Interviewer: The starting design is a nanobody against the bacterial regulatory protein ArsR.

Target: MATDPLSLTFAALADPTRRAILARLADGPATVKELSAPFAMTGPAVSKHLKVLERAGLICRGRDAQWRPCTLDAAPLRQVAEWAEPYRRFWMR

Starting design: QVQLQESGGGLVQAGGSLKLSCTASGLTFSLYKMGWFRQIARKKREFVASITYDGIFTNYLDSVKGRFIISRDDAKNTLYLQMNSLKPEDTAVYYCAASSTVGGPSDPNKYSYWGQGTQVTVSS

How does it sit?

Designer: It lies against a helical patch. In the binder's CDR2 loop, Phe57 nestles among the target's Ala20, Arg24, Leu35, Pro38 and Phe39, while Ile56 meets target Ala20, Pro38 and Phe39. Tyr53 rests on target Ala23, and Asp54 on target Ala20. In CDR3, Val102 touches target Ala26, Pro105 leans on target Asp27, and Gly103 makes a backbone hydrogen bond to that aspartate. Numbering is sequential along each chain, not by an antibody scheme.

All structures and binding effects here are computed rather than measured. Each mutant is built on the template, the best design so far, which changes only when a mutant beats it.

Interviewer: Is D54Y+F57L a gain, a loss or neutral for binding?

Designer: A large predicted loss. Asp54 and Phe57 both cover target Ala20 in the template, but the mutant has no reliable placement. Either replacement could be responsible.

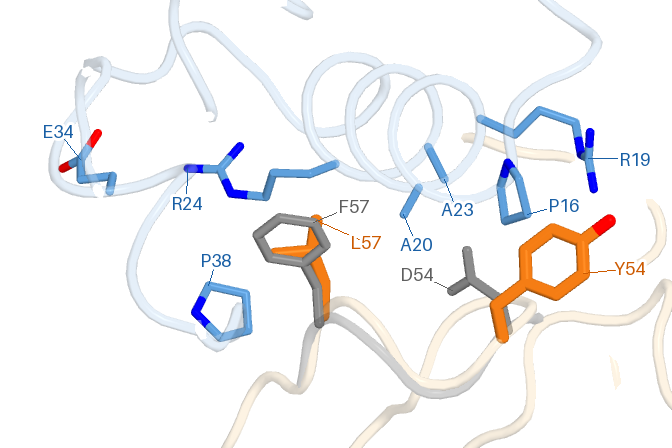
D54Y+F57L overlaid on the template's pose near target Ala20, Arg24 and Pro38, with old side chains gray, new ones orange and target residues blue. Throughout, dashed lines are the polar contacts of just the one model drawn; only those that persist from model to model count as bonds in the text.

Interviewer: Does P105Q give better affinity than the template?

Designer: No, poorer predicted affinity. Proline's ring lies against target Asp27, whereas the glutamine mutant's pose is uncertain, so its contacts offer no explanation.

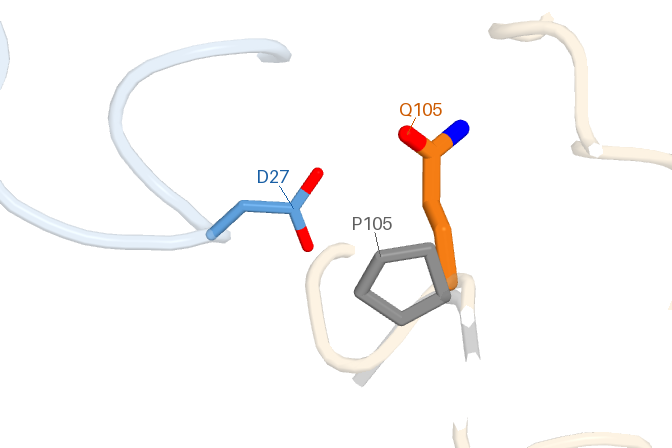
P105Q beside target Asp27.

Interviewer: Does Y53L+V102D make the binder stick better?

Designer: No, modelled binding is worse, with no dependable pose. The original residues cover target Ala23 and Ala26. Losing an aromatic ring or bringing charge to those methyl groups could each be costly.

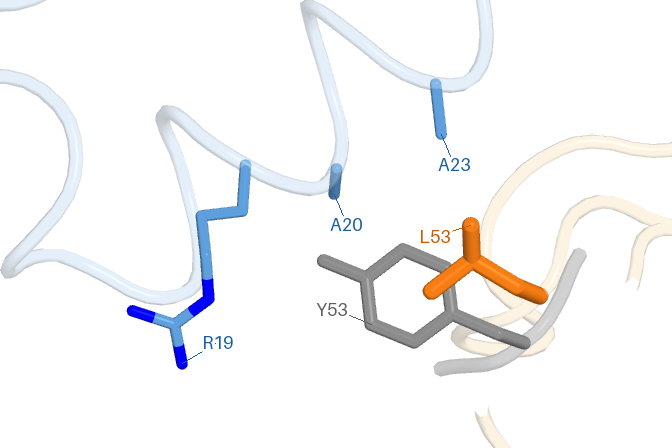
Y53L near target Arg19, Ala20 and Ala23.

Interviewer: Predict the effect of G104P on complex formation.

Designer: It is predicted to be essentially unaffected. Glycine and proline both just graze target Asp27, and the template keeps glycine.

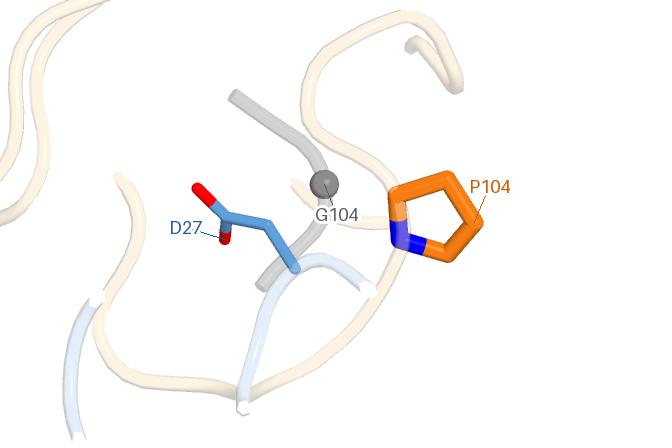
G104P beside target Asp27.

Interviewer: Tighter or looser after S100N+P105R?

Designer: Neither, really, in the prediction. Binder position 100 has no lasting contact either way. Arg105 still lies against target Asp27, and both it and Gly104 gain backbone hydrogen bonds there. However, its positive charge approaches target Arg24, which may cancel the benefit.

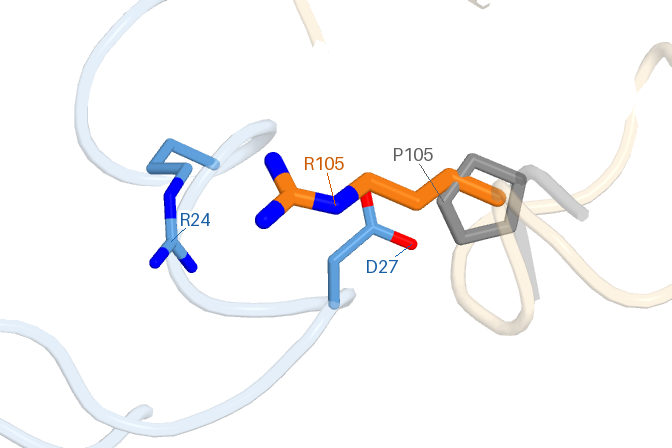
P105R with target Arg24 and Asp27.

Interviewer: Suppose F57V were introduced. What would happen?

Designer: Binding is expected to weaken greatly, and the mutant cannot be placed with confidence. Short, branched valine probably cannot span the surface that phenylalanine covers between target Ala20 and Phe39.

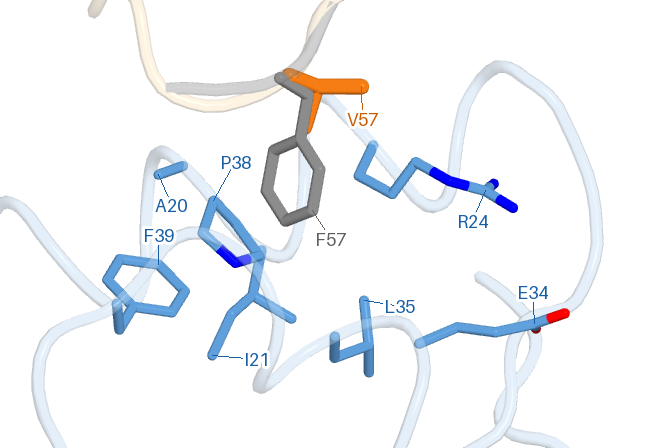
F57V overlaid on the template's pose among target Ala20, Arg24, Leu35, Pro38 and Phe39.

Interviewer: How would you label D54I: gain, loss or neutral?

Designer: A large computed loss. Aspartate sits against target Ala20, yet the greasier isoleucine leaves the pose unresolved. Aspartate may support the loop's turn or suit the nearby target Arg19, though its packing alone establishes neither.

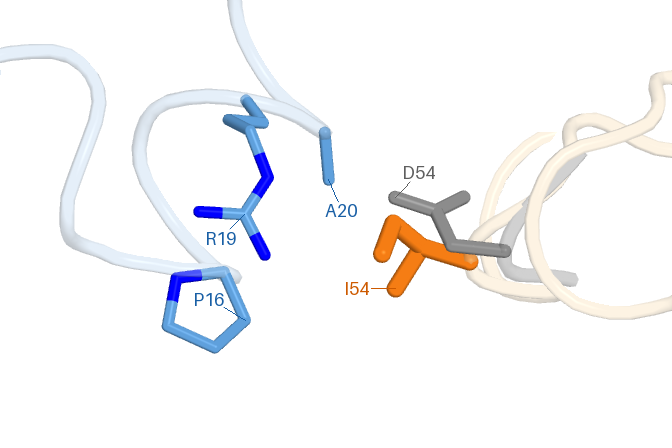
D54I near target Pro16, Arg19 and Ala20.

Interviewer: Does P105S improve on the template's affinity?

Designer: Yes, predicted affinity is better. Where proline only rests against target Asp27, serine hydrogen-bonds to it through both backbone and side chain, and binder Gly104 gains a backbone bond too. Serine supplies an amide hydrogen and a hydroxyl that proline lacks, which plausibly suits a carboxylate. This mutant becomes the template.

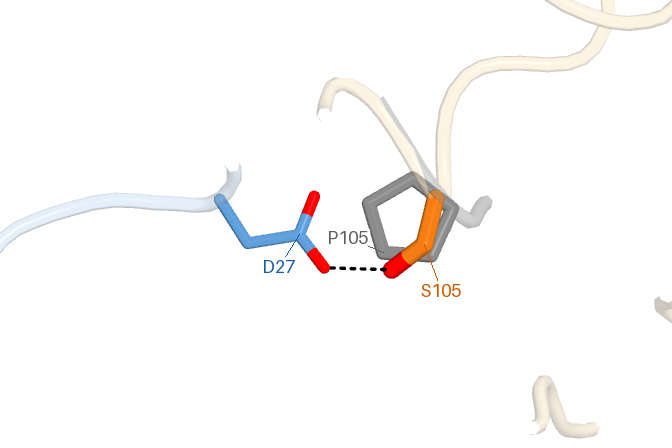
P105S beside target Asp27.

Interviewer: Would F57L alone make it stick better?

Designer: No, predicted binding is far worse, and no trustworthy pose emerges. Leucine is hydrophobic too, so the hollow by target Leu35 and Phe39 seems to need phenylalanine's broad, flat shape as well.

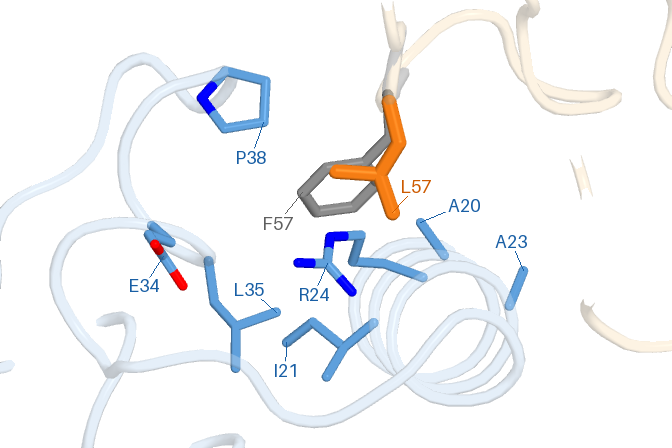
F57L overlaid on the template's pose near target Ala20, Arg24, Leu35 and Pro38.

Interviewer: What is the prediction for complex formation with F57Y?

Designer: It is predicted to be disfavored. Tyrosine keeps most of the ring's packing and adds a hydrogen bond to the backbone of target Leu35, but loses touch with target Phe39. Accommodating the hydroxyl apparently costs more than the bond returns.

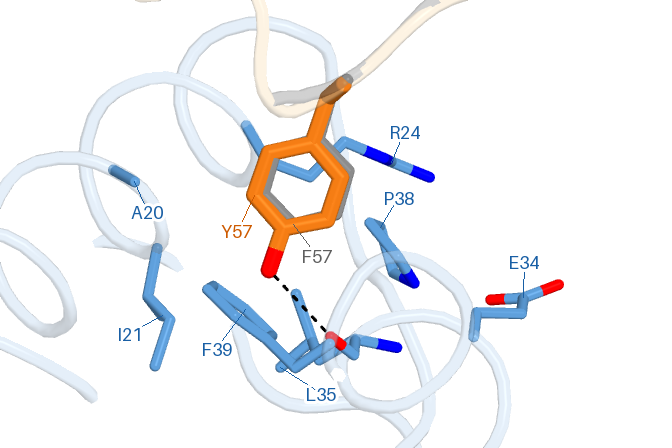
F57Y among target Ala20, Arg24, Leu35, Pro38 and Phe39.

Interviewer: Tighter or looser with V102L?

Designer: Neither, as modelled. Leucine keeps valine's contact with target Ala26 and also reaches Ala23, without evident benefit. The template keeps valine.

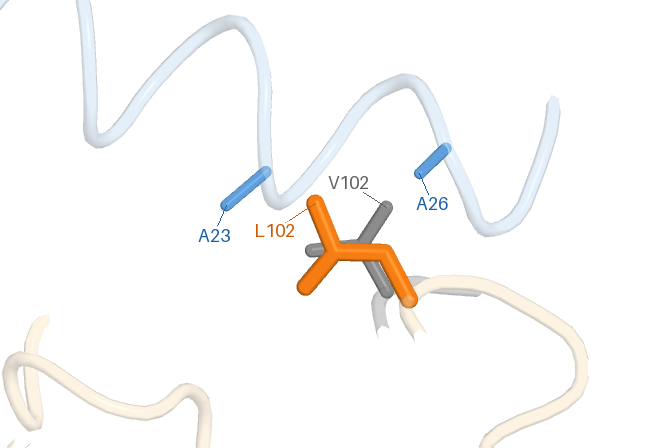
V102L with target Ala23 and Ala26.

Interviewer: What would happen with F57R?

Designer: Binding is predicted to weaken sharply, with no settled pose. Arginine puts a flexible, charged chain where the ring meets mostly nonpolar surface, and target Arg24 may repel it.

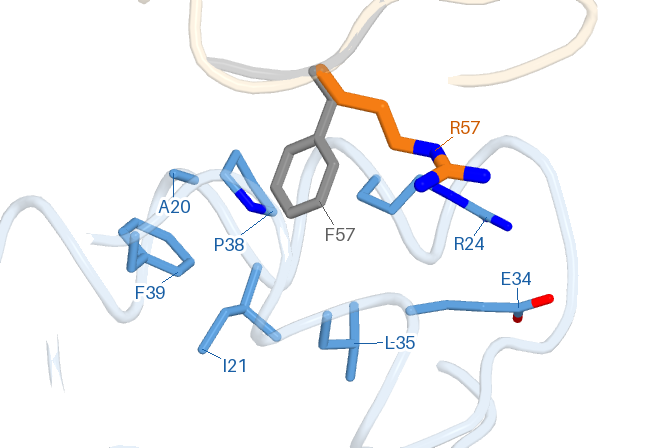
F57R overlaid on the template's pose near target Arg24, Leu35 and Phe39.

Interviewer: Gain, loss or neutral for S105A?

Designer: A predicted loss. Alanine retains the backbone hydrogen bond to target Asp27 but cannot make the side-chain one. That suggests serine's hydroxyl contributes something beyond the removal of proline.

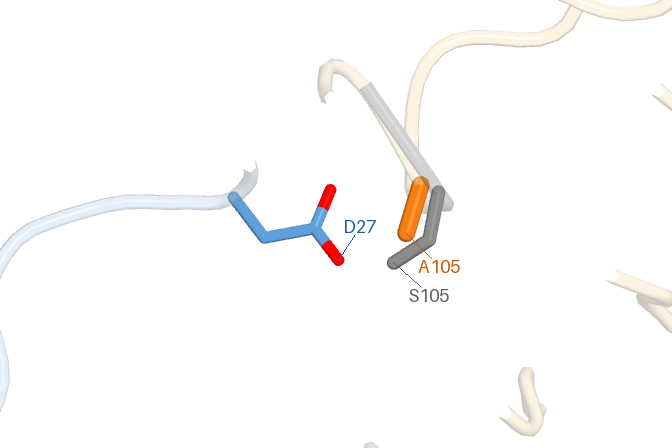
S105A beside target Asp27.

Interviewer: Does V102F+S112D give better affinity than the template?

Designer: Yes, far better predicted affinity. Phe102 lies on target Ala23, where valine touches Ala26. Binder position 112 has no persistent contact before or after. A ring covering alanine's methyl group is a plausible explanation, but Asp112 could act indirectly, so the credit belongs to the pair. Both join Ser105 in the template.

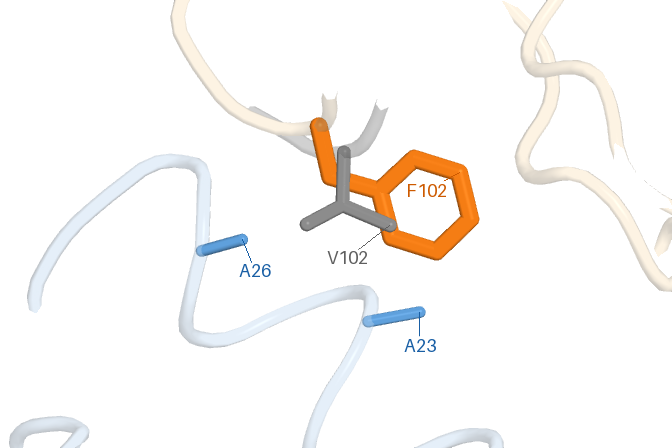
V102F with target Ala23 and Ala26.

Interviewer: Does I56D+S105R help the binder stick?

Designer: No, computed binding is much worse, and the pose is uncertain. Aspartate brings charge to where Ile56 meets the nonpolar target Ala20, Pro38 and Phe39, while arginine removes the hydroxyl bonded to target Asp27. Both could hurt.

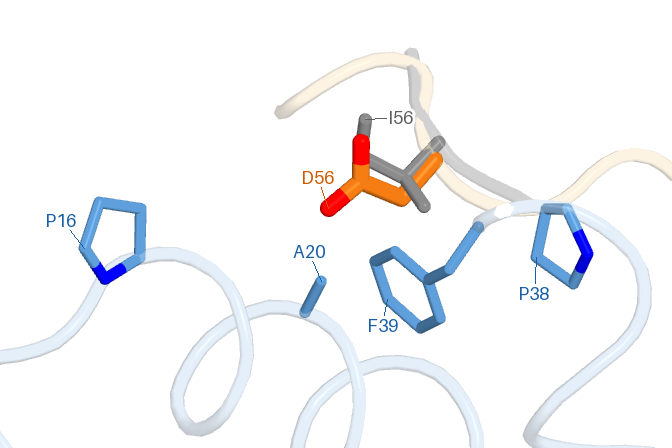
I56D overlaid on the template's pose near target Ala20, Pro38 and Phe39.

Interviewer: Predict how Y53F+F57I affects complex formation.

Designer: It is predicted to be strongly disfavored, without a reliable placement. Binder position 53, which meets target Ala23 in the template, loses only a hydroxyl, while position 57 loses its ring. The earlier single replacements make F57I the likelier cause, without clearing Y53F.

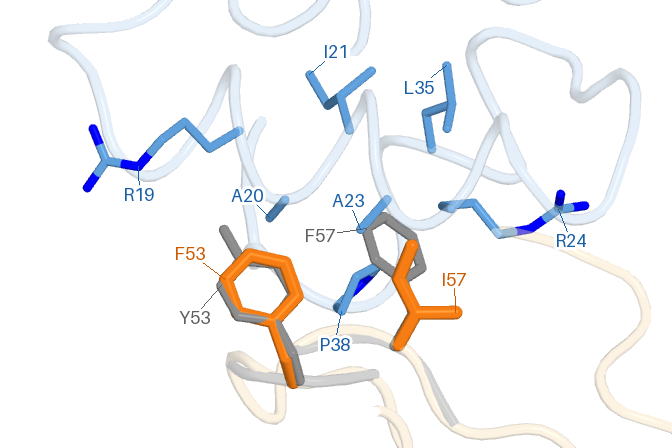
Y53F+F57I overlaid on the template's pose near target Ala20, Ala23, Arg24 and Leu35.

Interviewer: Tighter or looser after G103K?

Designer: Much looser, in the prediction. In this template Gly103 only brushes target Ala26 and Asp27, as does lysine, so contacts don't explain it. The loop may need a backbone shape that glycine adopts more easily.

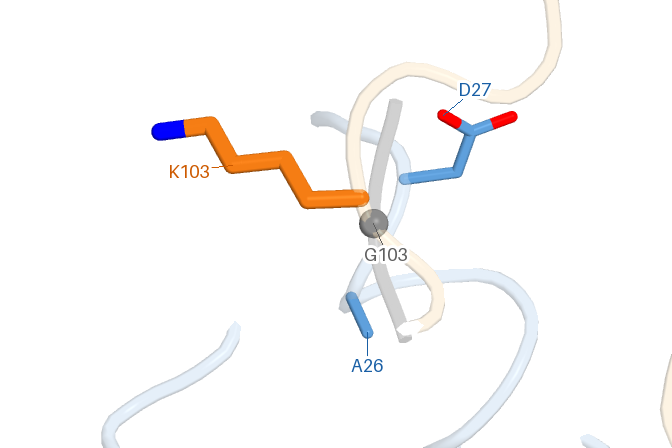
G103K near target Ala26 and Asp27.

Interviewer: Suppose the binder carried I56V+G104A. What then?

Designer: Binding is expected to weaken. Valine reaches the same target residues as isoleucine, with less bulk. Ala104 loses glycine's backbone hydrogen bond to target Asp27 and merely skims it and Ala26. That lost bond may matter, though thinner packing could too.

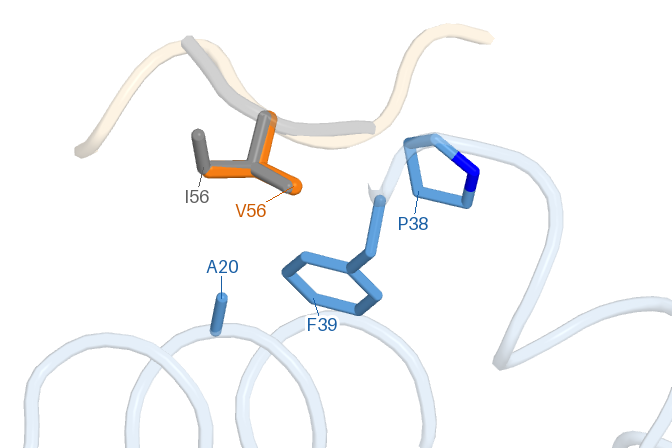
I56V with target Ala20, Pro38 and Phe39.

Interviewer: Is Y53F+I56P a gain, a loss or neutral?

Designer: A large predicted loss, with no convincing pose. Proline could distort CDR2 and give up isoleucine's fit against target Ala20, Pro38 and Phe39. The effect of Y53F, beside target Ala23, again cannot be separated.

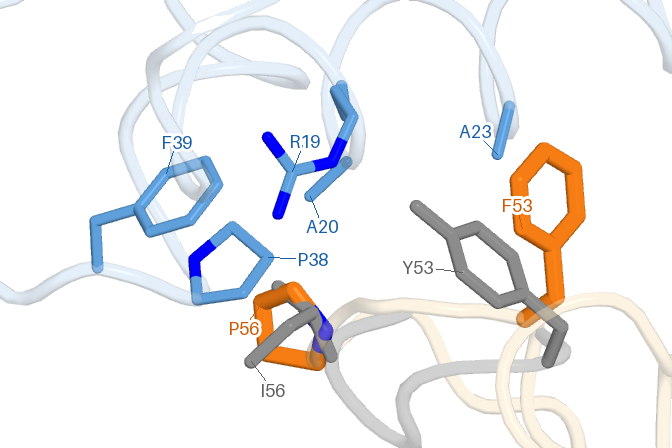
Y53F+I56P overlaid on the template's pose near target Ala20, Ala23, Pro38 and Phe39.

Interviewer: Which design comes out best overall?

Designer: The one carrying V102F+P105S+S112D. It is predicted to bind far better than the start, and its interface is modelled with confidence.

Final design: QVQLQESGGGLVQAGGSLKLSCTASGLTFSLYKMGWFRQIARKKREFVASITYDGIFTNYLDSVKGRFIISRDDAKNTLYLQMNSLKPEDTAVYYCAASSTFGGSSDPNKYDYWGQGTQVTVSS

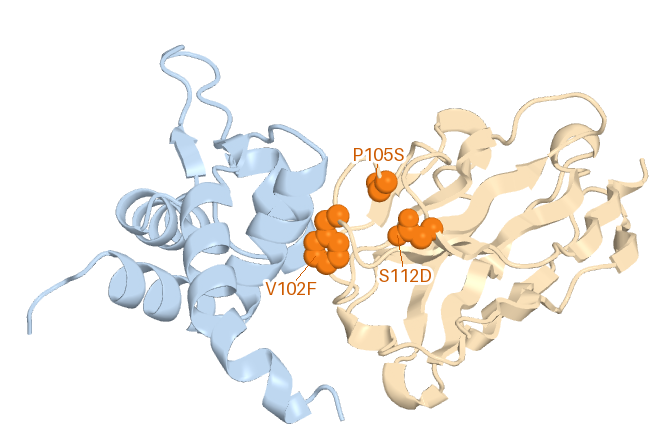
The whole final complex, with the target pale blue, the binder pale orange and the side chains of V102F+P105S+S112D as orange spheres.

Interviewer: What does this target want from a binder?

Designer: The predictions favor nonpolar cover for its helices and hydrogen bonds for its Asp27. In CDR2, that means Phe57 and Ile56 against the target's Ala20, Pro38 and Phe39, with Asp54 retained alongside. Binder Thr52, Tyr53 and Phe102 gather around target Ala23, although Phe102's advantage appears only together with Asp112. In CDR3, they favor glycines at 103 and 104 and a small hydroxyl side chain at 105, so that Gly104 and Ser105 can bond to target Asp27.

They disfavor aliphatic residues, arginine and even tyrosine at binder position 57, isoleucine at 54, lysine at 103 and losing the hydroxyl at 105. Aspartate at 56 or 102 and proline at 56 also look worth avoiding, though that evidence comes only from paired replacements.